Substitutions in a minibinder against YuaI

The target is the putative N-acetyltransferase YuaI from Aliidongia.

Target sequence: MWSIRSARATDIQAIAKVDVETWQTTYPGMLPDNLLMALDPRQRARQWSRFIAHRPGDTLIAVDEREHVLGFGSCGPQRETLLPYAGEIFTLYVAPDYQGQGVGRQLLVALFQRMIRGGLGSAMLWVLAANPSRYFYERVGGRRVADRLLDMGSFGVPAVAYGWPDLADAVRRAAGARSRID

Starting binder: MLSDEELDKLDEDFRKRVKALEKAIKKYKFTPEETSQAYDYLIYSPLDGTYSLEEIIERVLRRR

Computed backbone of the complex, before any changes:
């Protein structure tokens, strides 16, 4: 059993650990090995501490009864302002052992609801094109709306954007479609 | 893995960037929404680096 709540300062170390572990298990073959090997959970914890302090309530976690973090996500206004979507999901990570149990869907719906409360009626996200997790976004109603080459200095990494033009509708559909949701 | 001294140096560098951004917020008279957007760019960096102060200012003003 798990629940979703806003991240607190006491969650930061667990969030940073999941963040680094997700990067190091997801992105081999997509991002440079030396970048992945240089990731430091203490540095990531400092970054998350700053973000959570700056945007209280915009980082949500899924926790079990022992307060173990199963997944987390973050949101806010679109950073690039290049697409006709008001909000953006910056991060959505679910530990592999808990995938297929609806954690990712519930986190996404909760992030949509957070954005609605903040006056954002639409949302988008970027995901690396080679990342197989992108099909989750399609299953939960995301529309592929853009492609770009993410500039990594010496090379580019293909990314795709998924969009939800009406978050109220996206929430209603996700709430009604629970029998087939991974 | 970074040493404690390397982590402290990164914290110091971040504080210097915050101070520089606060001067720009005052200079360009950012609204509260623009200020929040500026801190979004400062805090949530892209995969391959960090936004420069000039990039942050440009991106905030582009939304006007």
């Amino acid at each position: 059993m798990w629940s979703i709540r806003s991240a607190r300062a006491t969650d930061i170390q667990a969030i940073a650990k999941v963040d680094v572990e997700t990067w190091q298990t997801t992105y081999p073959g997509m991002l440079p090995d030396n970048l992945l090997m240089a990731l430091d959970p203490r540095q990531r914890a400092r970054q998350w501490s700053r973000f959570i302090a700056h945007r209280p309530g915009d980082t949500l976690i899924a926790v079990d009864e022992r307060e173990h973090v199963l997944g987390f996500g973050s949101c806010g206004p679109q950073r690039e302002t290049l697409l006709p979507y008001a909000g953006e999901i910056f991060t959505l990570y679910v530990a592999p052992d808990y995938q297929g149990q609806g954690v990712g869907r519930q986190l996404l719906v909760a992030l949509f609801q957070r954005m609605i409360r903040g006056g954002l009626g639409s949302a988008m996200l970027w995901v690396l094109a080679a990342n197989p997790s992108r099909y989750f976004y399609e299953r939960v109603g995301g529309r592929r709306v853009a492609d770009r080459l993410l500039d990594m200095g010496s090379f580019g990494v293909p990314a795709v954007a998924y969009g939800w033009p009406d978050l109220a509708d996206a929430v209603r559909r996700a709430a009604g479609a629970r029998s087939r949701i991974d | 893995m970074l040493s404690d001294e390397e982590l402290d140096k990164l914290d110091e560098d971040f504080r210097k960037r915050v101070k520089a951004l606060e001067k720009a917020i005052k200079k360009y008279k950012f609204t509260p929404e623009e200020t929040s957007q500026a801190y979004d760019y400062l805090i949530y960096s892209p995969l391959d680096g960090t936004y420069s102060l000039e990039e942050i200012i440009e991106r905030v003003l582009r939304r006007r």

All structures and outcomes below are model predictions, and none has been checked by experiment.

1. I43T+P46H ranked better than the starting binder and became the working design. At the end of the binder's second helix, the smaller Thr43 kept Ile43's packing against the target's Arg50 and Phe51 but let go of His54. In the following loop, His46 grazed the target's Arg79, where proline had made no steady contact. The binder's Tyr44 also gained contacts with the target's Trp48 and Thr91, so the loop may have seated better, though neither substitution can be credited alone.

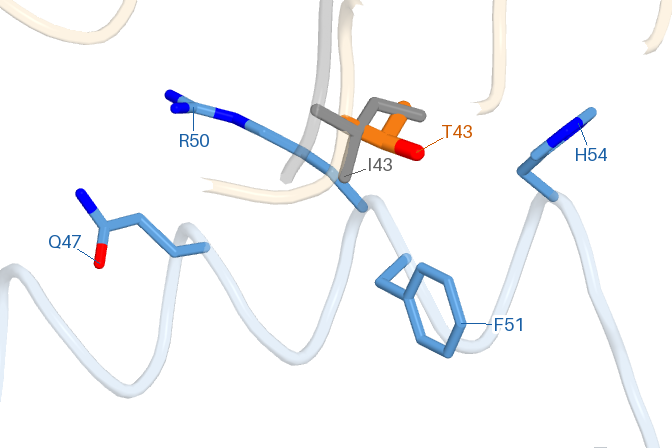
I43T beside the target's Gln47, Arg50, Phe51 and His54, with the old side chain gray, the new one orange and target residues blue. In every panel, a dashed line is a polar contact in that particular model; the text goes by what most predictions agree on, which may be fewer bonds.

2. Y44D ranked far worse. The binder's loop residue Tyr44 had rested against the target's Trp48, Phe51, Arg79 and Phe90, hydrogen bonding to Thr91 and the Phe90 backbone. With aspartate, the model could not place the binder reliably. In this version of the loop, a short, charged side chain apparently could not replace the ring among those aromatics.

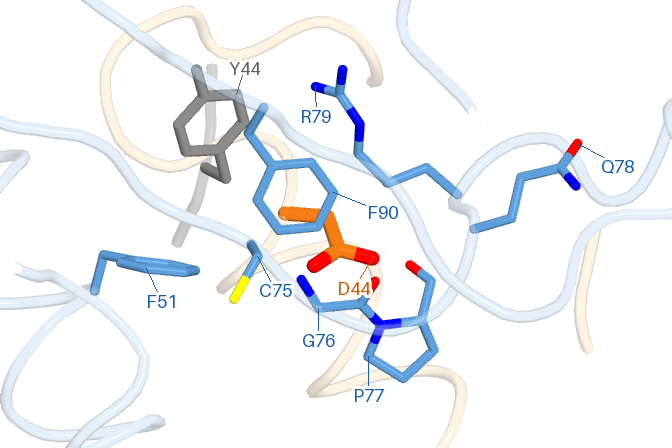
Y44D laid onto the earlier pose, near the target's Phe51, Arg79 and Phe90.

3. With S36F+R59K, predicted affinity was far lower, and no dependable binding mode emerged. Ser36, in the binder's second helix, had made a backbone hydrogen bond to the target's His54, while Arg59, in the third, had formed a salt bridge with the target's Glu80. Phenylalanine may crowd the first site, and lysine keeps the charge but has less reach. Either could be responsible.

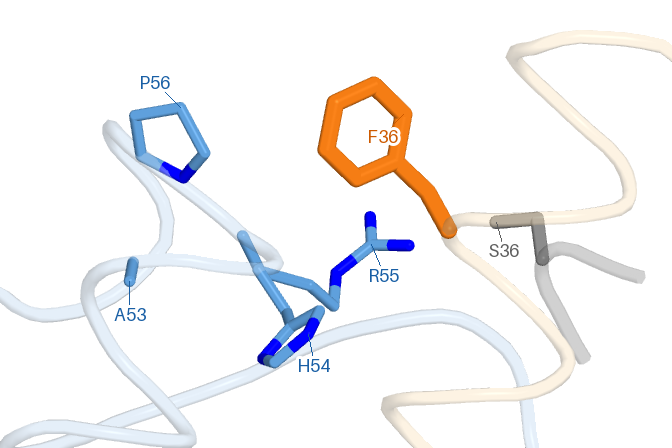
S36F next to the target's His54, Arg55 and Pro56.

4. F14G+D40E+Y44E+D48N came out far behind in the prediction, with the binder's position uncertain. It removed the first-helix Phe14 ring from the target's Arg50 and the Tyr44 ring from its aromatic patch. It also lengthened the binder's Asp40, which had hydrogen bonded to the target's His54 and paired with Arg55. The binder's Asp48 had only brushed the target's Asp151 and Met152, making it a less obvious suspect.

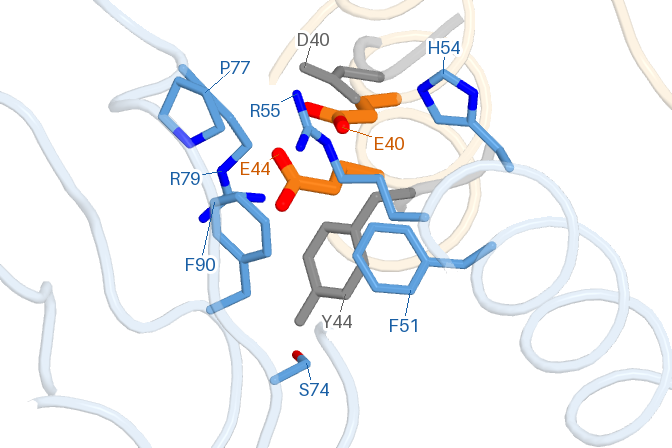
Y44E and D40E laid onto the earlier pose, near the target's Phe51, His54, Arg55 and Phe90.

5. M1Q+F14M+H46L+L47F ranked about level with the working design, which was retained. The binder's Gln1 skimmed the target's Asp40 as methionine had, and Met14 took over the packing against the target's Arg50. In the loop, Leu46 settled against the target's Gln47, Trp48 and Phe51, while residue 47 moved from Trp23 and Leu150 to Trp48, Phe51, Phe90 and Thr91. The binder's Tyr44 lost some of its contacts, so gains and losses may have cancelled.

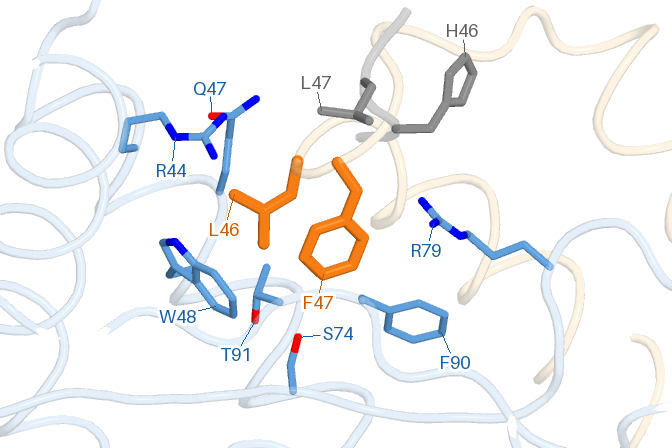
L47F and H46L with the old binder laid onto the new pose, near the target's Gln47, Trp48, Phe90 and Thr91.

6. D4Y alone ranked far worse. Asp4, near the start of the binder's first helix, had formed a salt bridge with the target's Arg42. Tyrosine is bulky and uncharged, and no convincing complex was found with it, suggesting that this charge pair helps anchor the helix.

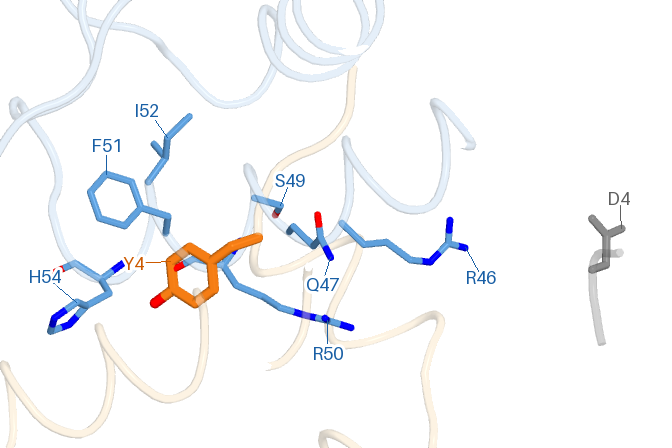
D4Y laid onto the earlier pose, with the target's Arg46, Gln47 and Arg50.

7. Predicted affinity was far lower for M1R+L10F+F14M+R62F, whose placement was unreliable. The binder's Leu10 had lain against the target's Gln43, its third-helix Arg62 had hydrogen bonded to the target's Glu80 backbone, and Met1 had made only a glancing contact. F14M had been tolerated in variant 5, so suspicion falls more on the added bulk at 10, the lost donor at 62 or the new charge at 1.

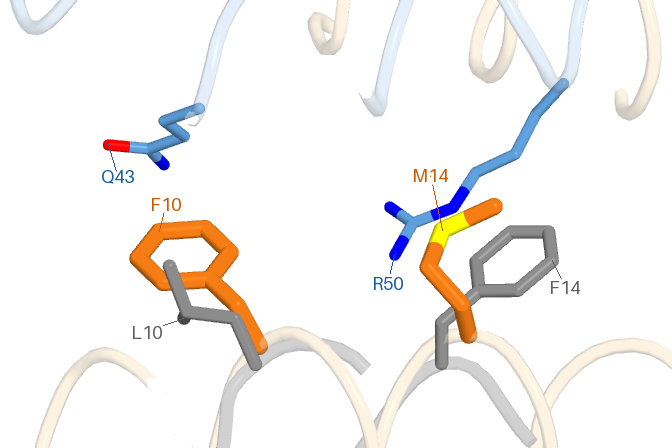
L10F and F14M laid onto the earlier pose, beside the target's Gln43 and Arg50.

8. D40W ranked worse, and the model was unsure where the binder sat. Tryptophan cannot reproduce the salt bridge from the binder's Asp40 to the target's Arg55, and is a poor replacement for its side-chain hydrogen bond to His54. This second-helix position probably suits a compact acid.

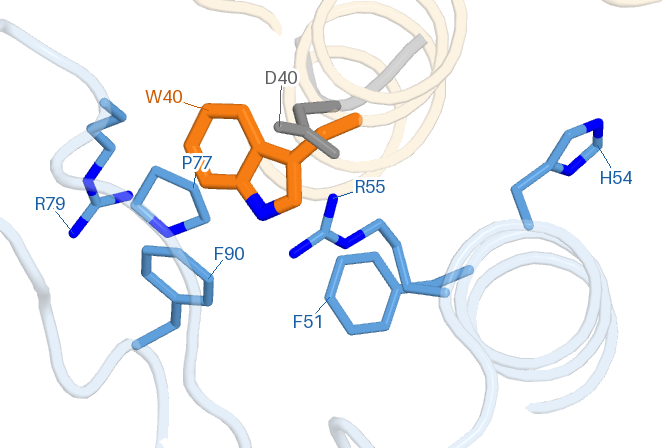
D40W among the target's Phe51, His54, Arg55 and Arg79.

9. Y39K came out ahead in the prediction and was carried forward. In the binder's second helix, lysine lay against the target's His54 just as tyrosine had. An aromatic ring was evidently unnecessary here, but the contacts do not explain the gain.

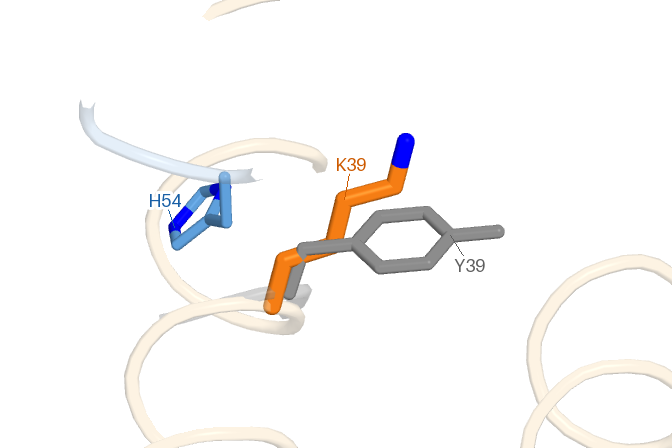
Y39K beside the target's His54.

10. Q37M+D40N ranked far worse and gave no trustworthy complex. Gln37, in the binder's second helix, had only lightly touched the target's Arg79 and Thr81. Asparagine at 40 preserves aspartate's size but drops the charge that paired with the target's Arg55. That loss is the likelier cause, although Met37 was not tested separately.

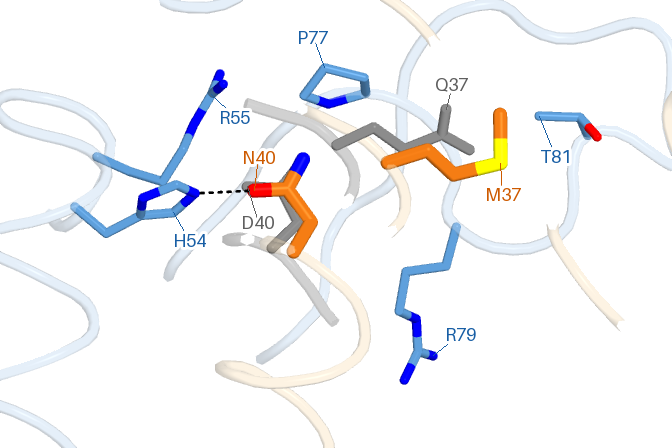
D40N and Q37M near the target's His54, Arg55, Arg79 and Thr81.

11. L7P fell far behind in the prediction, leaving the binding mode unresolved. The binder's Leu7 had nestled against the target's Arg42, Gln43 and Arg46. Proline offers those long side chains less nonpolar surface and lacks a backbone NH, so it may also have distorted the first helix.

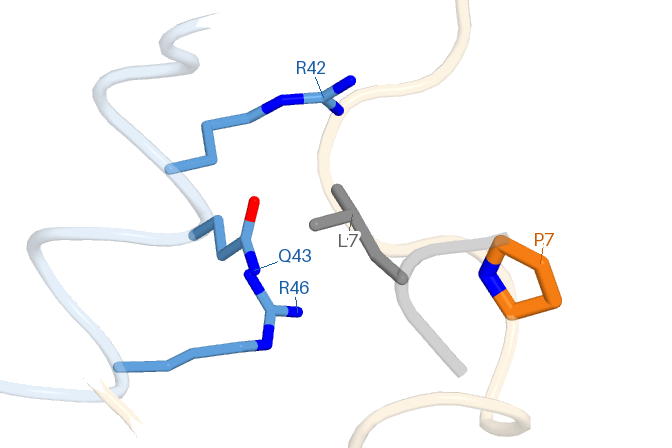
L7P laid onto the earlier pose, facing the target's Arg42, Gln43 and Arg46.

12. For S36A+K39S+S45D+R59F, predicted affinity was far lower, with no settled arrangement of the chains. Alanine removed the Ser36 hydroxyl, by now hydrogen bonded to the target's Arg55, and serine shortened the residue lying against His54. The binder's Ser45, which had grazed the target's Gln47, became charged, while Phe59 could not pair with the target's Glu80. The individual costs cannot be separated.

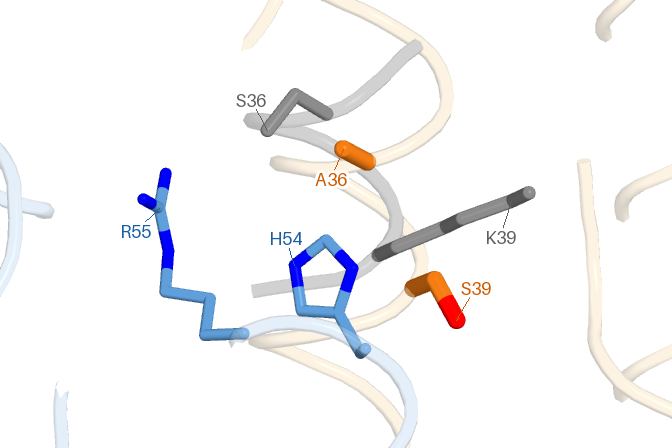
S36A and K39S laid onto the earlier pose, by the target's His54 and Arg55.

13. D4G+Y51D ranked far worse and could not be positioned with confidence. Glycine removed the binder's salt bridge to the target's Arg42. Meanwhile the loop residue Tyr51, which had hydrogen bonded to the target's Glu80, became an acid likely to repel that partner.

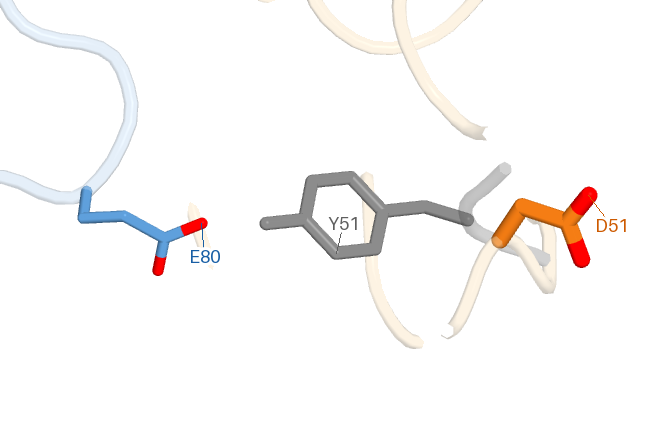
Y51D laid onto the earlier pose, near the target's Glu80.

14. L2W+D4E+L47M+D48Y came out far behind in the prediction. The binder shifted: Trp2 lay against the target's Gln13, Pro41, Arg42 and Ala45, without Leu2's backbone hydrogen bonds to Asp40 and Arg42. Glu4 kept the charge but found no steady partner, and the binder's Leu7 and Leu10 left the target's Gln43. Met47 stayed on the target's Trp23 and Tyr48 reached Asp151 and Met152, which apparently did not make up for the loosened first helix.

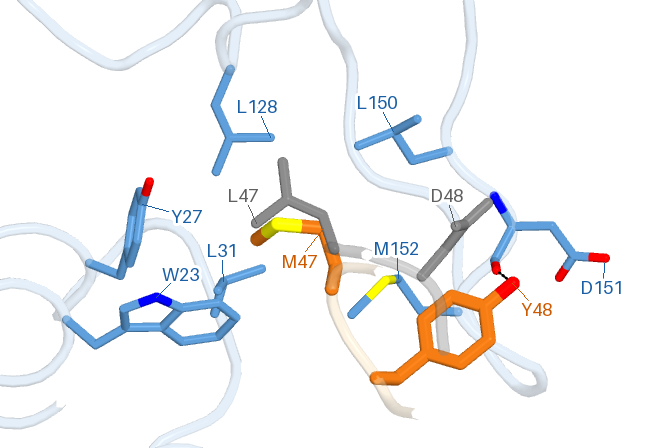
L47M and D48Y near the target's Trp23, Leu31, Asp151 and Met152.

15. L7S+R63K ranked far worse, without a reliable binding mode. Serine favors helices less than leucine and offers little surface to the target's Arg42, Gln43 and Arg46, consistent with variant 11. However, the binder's third-helix Arg63 had hydrogen bonded to the target's Gln78 backbone and rested on Thr81, so its replacement may also have mattered.

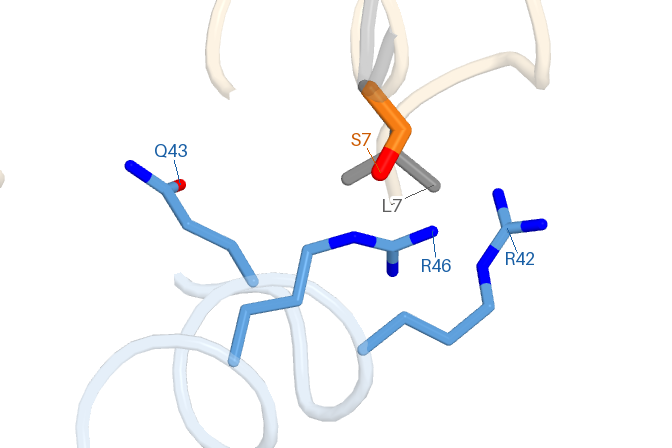
L7S laid onto the earlier pose, facing the target's Arg42, Gln43 and Arg46.

16. S45P raised predicted affinity and joined the working design. Where the binder's Ser45 had merely brushed the target's Gln47, proline fitted against Gln47, Trp48 and Phe51. Its nonpolar ring suits aromatic neighbors and probably stiffens the loop. The binder's Leu7 and Asp11 also gained contacts with the target's Arg46, and its Asp40 with Arg79.

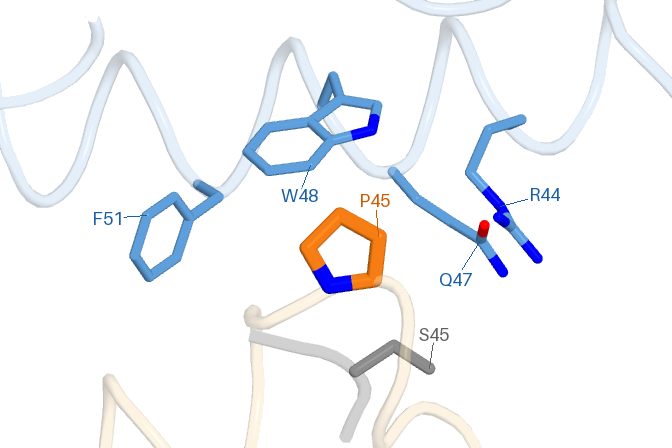
S45P beside the target's Gln47, Trp48 and Phe51.

17. M1G+K16R+Y44D+L53I ranked better and became the working design. The binder's Gly1 made a backbone-to-backbone hydrogen bond with the target's Met37, previously only grazed, while helix positions 16 and 53 had no steady target contact before or after. Asp44 traded tyrosine's aromatic packing and hydrogen bonds for a salt bridge with the target's Arg79, and the binder's His46 gained packing against Thr91. Y44D had ranked far worse in variant 2. Perhaps Pro45 now covered the aromatic patch and freed position 44, but no variant isolated that effect.

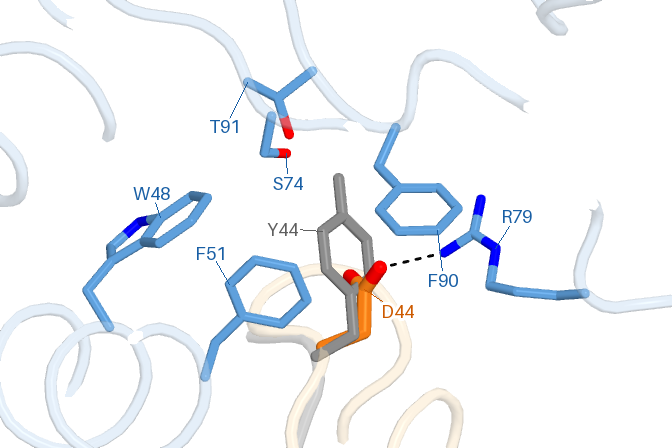
Y44D among the target's Trp48, Phe51, Arg79 and Phe90.

18. P45G ranked far worse. Glycine made a backbone hydrogen bond to the target's Arg44 but gave up proline's packing against Gln47, Trp48 and Phe51. The binder shifted, its Thr43 leaving the target's Phe51 and its Ser36 losing the bond to Arg55. As in variant 16, proline's surface and rigidity both seem useful here.

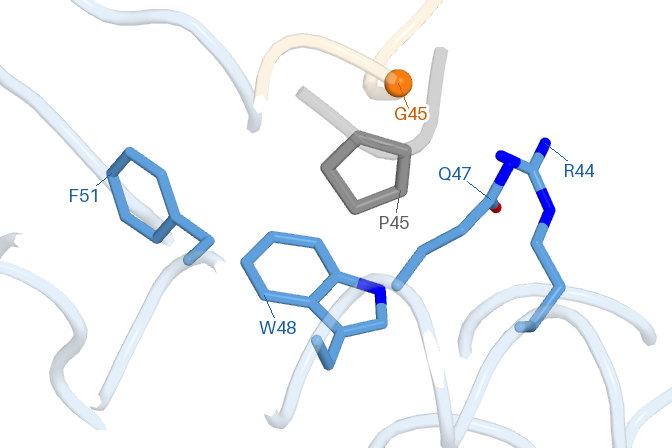
P45G near the target's Arg44, Gln47, Trp48 and Phe51.

The best design overall was variant 17, which ranked far better than the start and had a confidently predicted interface. It carries M1G+K16R+Y39K+I43T+Y44D+S45P+P46H+L53I.

Final binder: GLSDEELDKLDEDFRRRVKALEKAIKKYKFTPEETSQAKDYLTDPHLDGTYSIEEIIERVLRRR

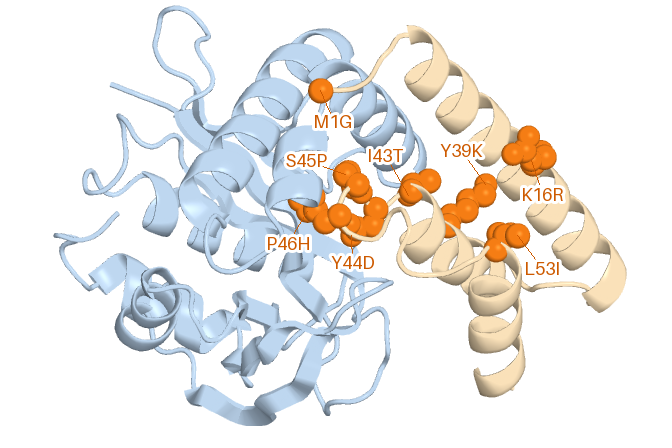
The whole final complex, with the target pale blue, the binder pale orange and side chains that differ from the start as orange spheres.

Against this target, the predictions favor short acids facing its arginines: binder Asp4 at Arg42 and Asp40 at Arg55 and His54. Every variant replacing either ranked worse, even with glutamate, although only the bulky replacements were tested alone. They also favor a helix-friendly nonpolar side chain such as Leu7 against the target's Arg42 and Gln43, and lysine over tyrosine at binder position 39.

At the target's Trp48 and Phe51, the predictions favor a ring from the binder's loop, with Pro45 the best-supported choice. Aspartate at 44, paired with the target's Arg79, did well only in a design containing that proline. The binder's His46 ended up hydrogen bonded to the target's Asp19, Arg44 and Thr91, though its own contribution was never isolated.

On weaker evidence from combined substitutions, they favor keeping the binder's small, polar Ser36 near the target's His54 and Arg55, and its Tyr51 and Arg59 facing Glu80. The changes to avoid are proline at 7, glycine at 45, aromatics in place of Asp4 or Asp40, and removing Tyr44 with nothing else covering the target's aromatic patch.